Designing a minibinder against a DUF7683 domain

A cysteine in a loop, with phenylalanines on the nearby strands, marks the binding site on this DUF7683 domain-containing protein from Bacteroidota. The binder is a helical protein of 71 residues. All structures and outcomes here are predictions from a structural model, plausible but unverified by experiment.

Target: MKVIRQFNVFDRETDKLVEEILITDFKLEEIKGVIRPSKHDPALYDCYEVEGSLKEYFEGLGYSFDLESKIYFLCCFQDKE

Starting design: GKISEEELLNAIKEGAREYVRENKEESSRSLTVMAIIKKVARKNGYYDYLPTPEVFNEIRDVMIEEKKKLQ

Predicted complex (target, then binder):
């Protein structure tokens, strides 16, 4: 199954989804070493809040996060195209 | 057998509305939306369901509209 990996970005004050940031360099086995998925989510299909070690990992890839005003979720969706 | 994907989408929408009615103060962020989608899908025999972005956003919109009705 083909998937889309992206950050869904929410404004903390309005609770609106304000941005969808495509992740083009997603490396599953590296990310599994940074966070511990539940045994029921080995492919990281669930949503994970971007903070702590996960934030630091993606900053190392060149992504930037404004956690004072926004909340970021690492998300996975089916790609039917 | 298993319900159709169209019937599943309708079940997810109703489950999302039901969740909002029971949890008026909860946010409609990605973690909550995905949890509802997966829960309803599993109840209907879809154990590894992964929504498209379109389905995800549609469910989120349903939750937002239901919250407006409760105000």
């Amino acid at each position: 199954m083909k998937v889309i990996r992206q950050f869904n970005v929410f404004d903390r004050e309005t609770d609106k989804l304000v941005e969808e940031i495509l992740i083009t360099d997603f490396k599953l086995e590296e990310i599994k070493g940074v966070i511990r998925p539940s045994k029921h989510d080995p492919a990281l299909y669930d949503c994970y809040e971007v903070e702590g070690s996960l934030k630091e990992y993606f900053e190392g890839l060149g992504y930037s996060f404004d956690l004072e005003s926004k909340i970021y979720f690492l998300c996975c969706f089916q790609d039917k195209e | 057998g298993k319900i159709s994907e169209e019937e599943l989408l309708n079940a997810i929408k109703e489950g999302a509305r039901e969740y909002v009615r029971e949890n008026k103060e909860e946010s409609s962020r990605s973690l909550t939306v995905m949890a509802i989608i997966k829960k309803v899908a599993r109840k209907n025999g879809y154990y590894d369901y992964l929504p498209t972005p379109e389905v995800f956003n549609e469910i989120r919109d349903v939750m937002i509209e239901e919250k407006k009705k409760l105000q």

Each design makes one or two swaps in the template, meaning the best binder so far, and is compared with it.

Design 1. Ile36 goes to Val in helix 2, and Phe56 to Met in helix 3. Ile36 has no steady target contact, while Phe56 rests on the target's Phe77. The modelled interaction is about unchanged, and the template stays. Val36 makes no steady contact either, and Met56 still meets Phe77, suggesting that a flexible hydrophobic chain can replace the ring. Binder Ser28 loses its backbone hydrogen bond to target Asp15.

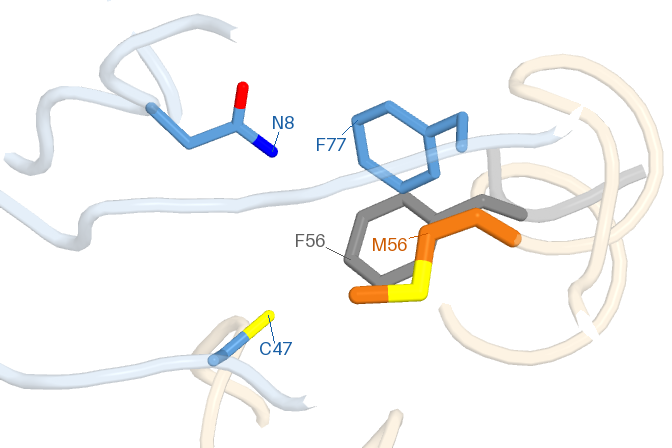
Phe56 to Met near Asn8, Cys47 and Phe77, with the old side chain gray, the new one orange and target residues blue. Each close-up shows one of several predicted models, with close polar atoms joined by dashes; the description keeps to bonds found in a majority of the models.

Design 2. Arg29 to Tyr replaces a loop residue that lies against the target's Phe10, Ile71 and Phe73 and forms a salt bridge with its Asp15. The design underperforms in silico and is dropped. Tyr29 only grazes Asp15. Binder Ser28 and Ser30 make new hydrogen bonds to that aspartate, but the Ser28 backbone bond goes, as does the bond from Ser30 to target Asn8. A rigid, neutral ring probably cannot match arginine's reach and charge.

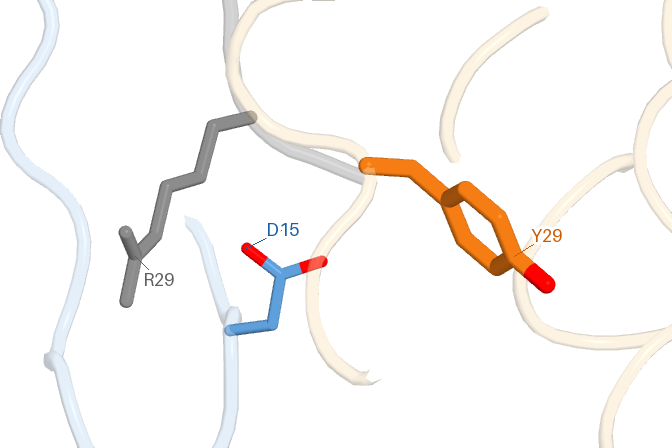
Arg29 to Tyr beside target Asp15, with the old binder laid onto the new pose.

Design 3. Arg29 to Glu reverses the charge paired with the target's Asp15. The modelled interaction gets weaker, so arginine stays. Glu29 keeps only target Phe73 among its hydrophobic partners and brings a negative charge close to Asp15, likely turning attraction into repulsion. Binder Arg60 also loses contact with target Phe10.

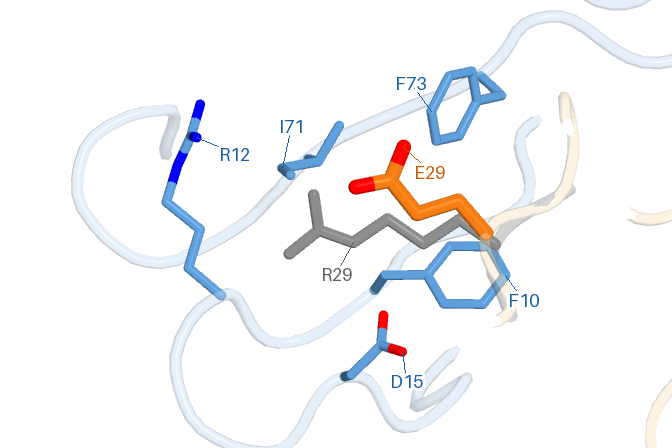
Arg29 to Glu among target Phe10, Asp15, Ile71 and Phe73.

Design 4. Glu5 to Tyr in helix 1 comes with Lys38 to Thr in helix 2. The original residues form salt bridges with the target's Lys80 and Asp46, respectively. In silico, the pair underperforms and is discarded. Tyr5 finds no steady partner, Thr38 hardly reaches Asp46, and binder Ser28 loses its backbone bond. The missing ion pairs plausibly explain the decline, though their shares cannot be separated.

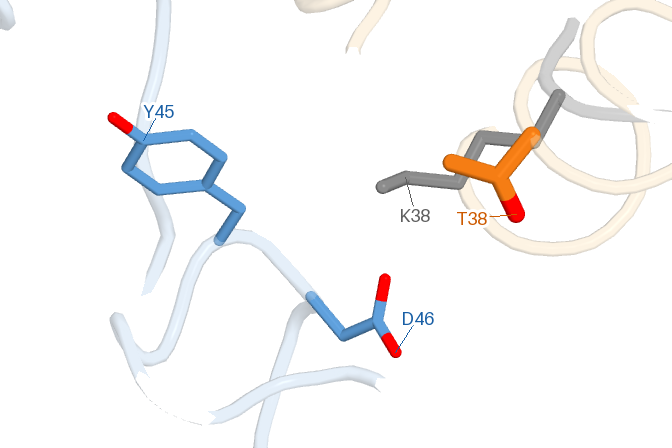
Lys38 to Thr beside target Tyr45 and Asp46.

Design 5. Ser27 to Phe and Arg29 to Met alter the same loop. Ser27 just brushes the target's Asp15, where Arg29 makes its salt bridge. The modelled interaction gets much weaker, and neither swap is kept. Phe27 has no steady contact, Met29 touches only target Phe10, and the hydrogen bonds from binder Ser28 and Ser30 disappear. This fits a need for positive charge at 29, although Phe27 may share the blame.

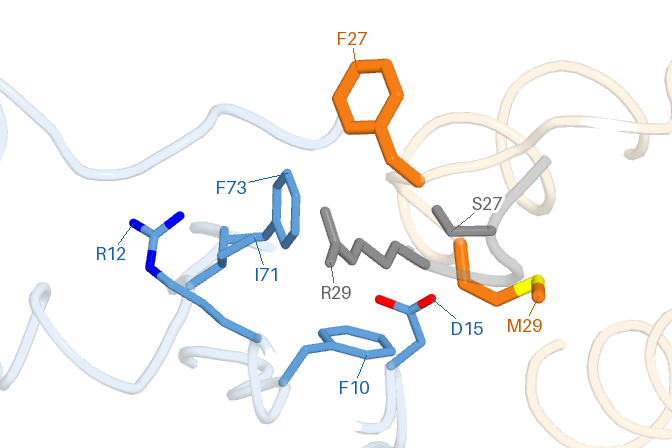
Ser27 to Phe and Arg29 to Met near target Phe10, Asp15, Ile71 and Phe73.

Design 6. Ser28 to Ala changes the loop residue whose backbone hydrogen-bonds to the target's Asp15. This design outperforms in silico and becomes the template. Ala28 only skims target Phe10 and Asp15, but binder Ser27 now hydrogen-bonds to Asp15, and binder Lys38 settles against target Asp46. The benefit may come from a small rearrangement of the loop.

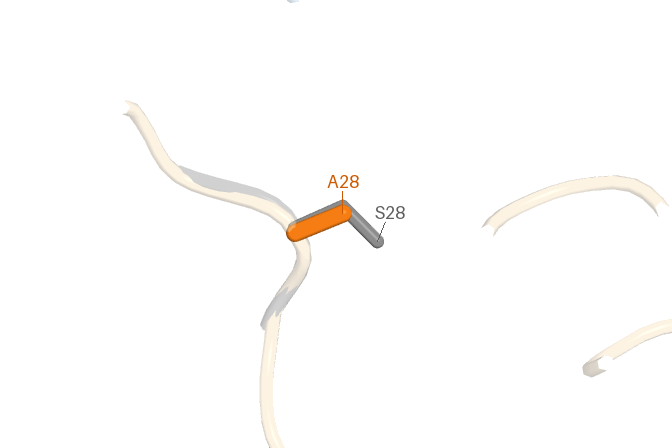
Ser28 to Ala, with no target residue close enough to be drawn.

Design 7. Met34 to Arg alters a helix 2 residue that, in this template, contacts only the target's Cys47. The modelled interaction gets much stronger, and the swap is carried forward. Arg34 lies along target Tyr45, Asp46 and Cys47 and forms a salt bridge with Asp46. Its long chain apparently preserves the packing while its charged tip pairs with an acid, which methionine cannot do.

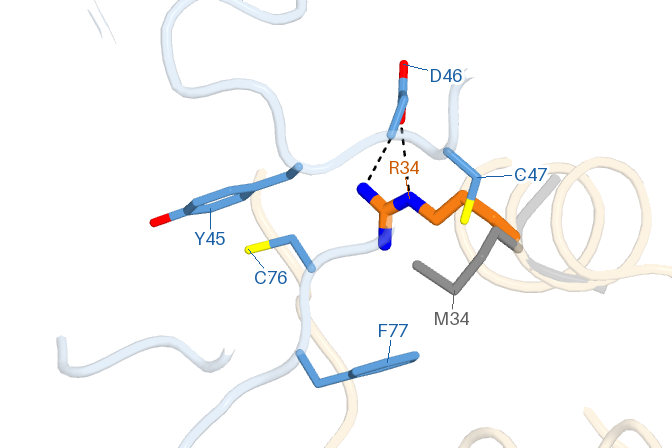
Met34 to Arg beside target Tyr45, Asp46 and Cys47.

Design 8. Leu31 goes to Pro early in helix 2, and Pro53 to Val in helix 3. Leu31 touches the target's Phe73, and Pro53 its Ile4 and Phe77. Together the swaps outperform in silico, and both enter the template. Pro31 adds target Cys47 to the Phe73 contact, while Val53 keeps only Phe77. Proline is often tolerated in a helix's first turn and may fit snugly here, but neither swap is tested alone.

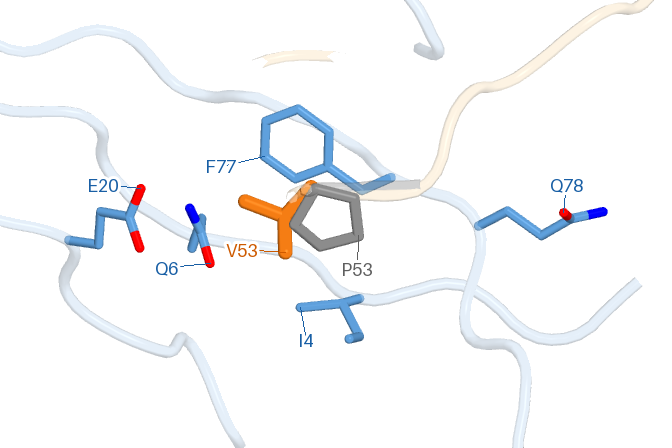
Pro53 to Val near target Ile4, Phe77 and Gln78.

Design 9. Thr52 to Glu changes a loop residue resting against the target's Lys80. The modelled interaction holds level, so threonine stays. Glu52 touches target Gln78 as well as Lys80 but forms no salt bridge, which may be why the added charge brings nothing. Binder Arg34 loses contact with target Tyr45.

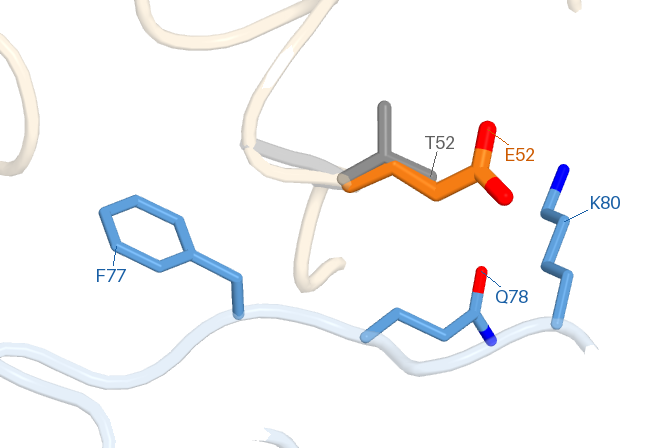
Thr52 to Glu near target Phe77, Gln78 and Lys80.

Design 10. Ser30 to Ala is combined with Arg34 to Met. Ser30 hydrogen-bonds to the target's Asn8 and sits against its Cys47 and Phe73, while Arg34 spans its Tyr45 to Cys47. The result underperforms in silico and is set aside. Ala30 touches target Phe10, Cys47 and Phe73, and Met34 touches Cys47 and Phe77, but both the hydrogen bond and the Asp46 salt bridge are gone. Given design 7, losing Arg34 could be explanation enough.

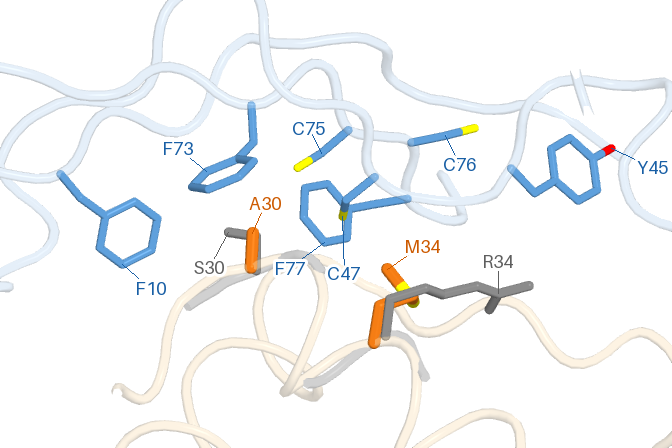
Ser30 to Ala and Arg34 to Met near target Phe10, Tyr45, Cys47, Phe73 and Phe77.

Design 11. Glu25 to Lys reverses a loop charge that has no steady target contact. In silico, the design ties with the template, which stays. Lys25 likewise finds no partner, so its charge probably matters little to the interface.

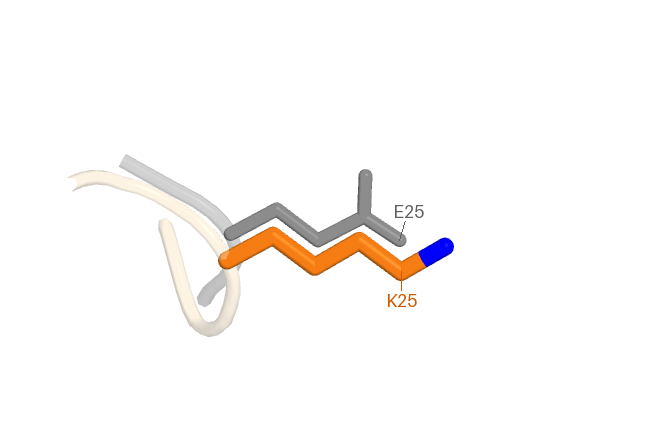
Glu25 to Lys, with no target residue near enough to be drawn.

Design 12. Asn57 to Arg replaces a helix 3 residue that hydrogen-bonds to the target's Glu20. Little changes in the modelled interaction, and asparagine is retained. Arg57 forms a salt bridge with Glu20, seemingly trading one polar contact for another of similar worth.

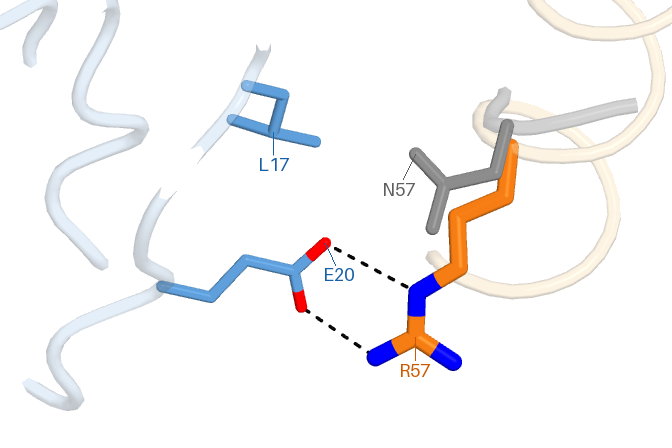
Asn57 to Arg beside target Leu17 and Glu20.

Design 13. Thr52 to Glu and Asn57 to Arg now come together, at the residues touching the target's Lys80 and Glu20. The combination performs about as well as the template in silico and is not adopted. Each new residue repeats the contacts it makes alone, with no sign that the two reinforce each other.

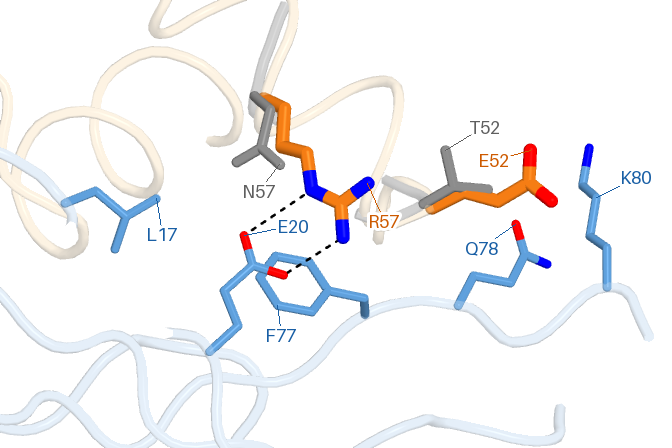
Thr52 to Glu and Asn57 to Arg near target Glu20, Gln78 and Lys80.

Design 14. Ala11 to Ile, in helix 1 and without steady target contact, accompanies Thr52 to Glu beside the target's Lys80. The modelled interaction stays about the same, as does the choice of template. Ile11 gains no partner, and Glu52 again meets target Gln78 and Lys80. Binder Arg60 loses its hydrogen bond to the backbone of target Asp15, at no evident net cost.

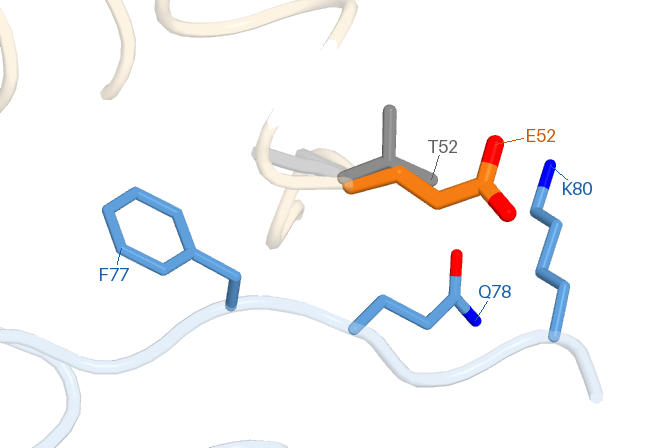
Thr52 to Glu with target Phe77, Gln78 and Lys80.

Design 15. Lys24 to Pro, at a loop position with no steady target contact, joins Thr52 to Glu next to the target's Lys80. The design is on a par with the template in silico, so neither swap is kept. Pro24 stays clear of the target and Glu52 behaves as before, suggesting that the loop tolerates proline here.

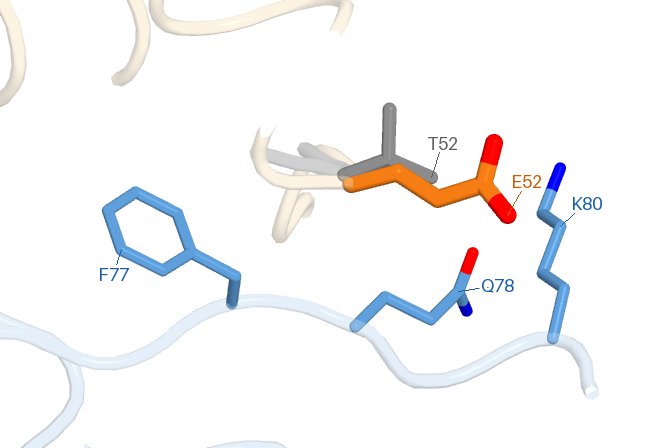
Thr52 to Glu alongside target Phe77, Gln78 and Lys80.

Design 16. Ser30 to Gly removes the side chain that hydrogen-bonds to the target's Asn8 and nestles against its Cys47 and Phe73. The modelled interaction gets far weaker, and serine stays. Gly30 makes only glancing contact with target Phe10 and Cys47, and binder Arg34 loses its packing on target Tyr45 and Cys47. The alanine-containing design 10 loses less, so missing bulk or a looser helix probably matters beyond the lost hydroxyl.

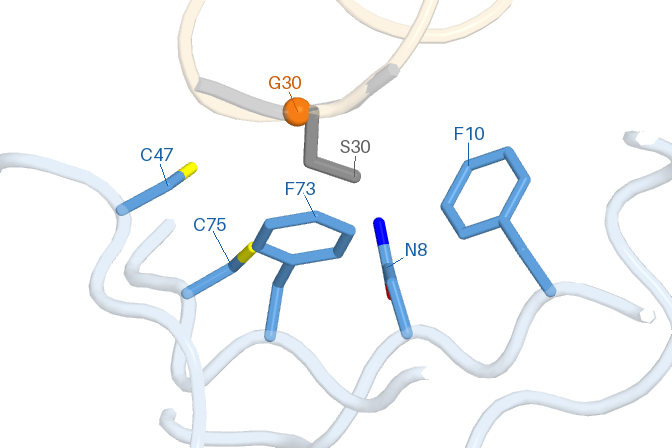
Ser30 to Gly among target Asn8, Phe10, Cys47 and Phe73.

The best binder overall is design 8, carrying Ser28 to Ala, Leu31 to Pro, Met34 to Arg and Pro53 to Val. It far outperforms the starting design in silico, and its interface is predicted with confidence.

Final design: GKISEEELLNAIKEGAREYVRENKEESARSPTVRAIIKKVARKNGYYDYLPTVEVFNEIRDVMIEEKKKLQ

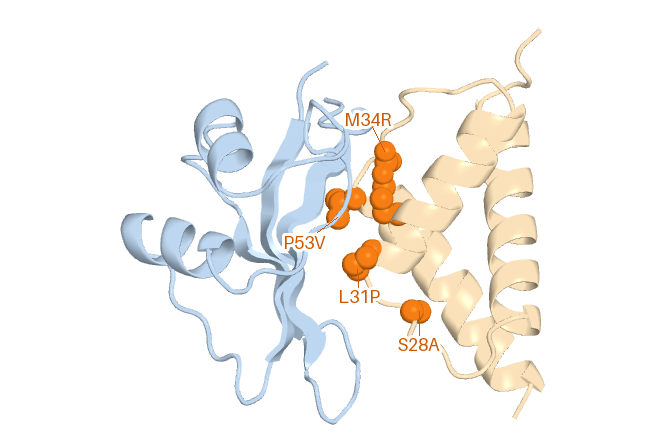
The final complex, with the target pale blue, the binder pale orange and side chains that differ from the start as orange spheres.

The predictions favor arginine at binder positions 29 and 34, each laying its chain on the target and pairing with a loop aspartate, Asp15 and Asp46 respectively. Between them, they favor a small side chain at 30, with serine bonding to target Asn8, and alanine is preferred to serine at 28. Pro31, over target Cys47 and Phe73, is supported only jointly with Val53, and the salt bridges of binder Glu5 and Lys38 likewise only as a pair.

Target Phe77 takes hydrophobic cover from binder positions 50, 53 and 56. Binder Leu50, with its broad packing, and Pro51, with its backbone bond to target Gln78, persist throughout but are never varied. Added charge at 52 or 57 brings no predicted gain. The models argue against tyrosine, glutamate and probably methionine at 29, glycine at 30, a return to methionine at 34, and giving up both salt bridges at 5 and 38.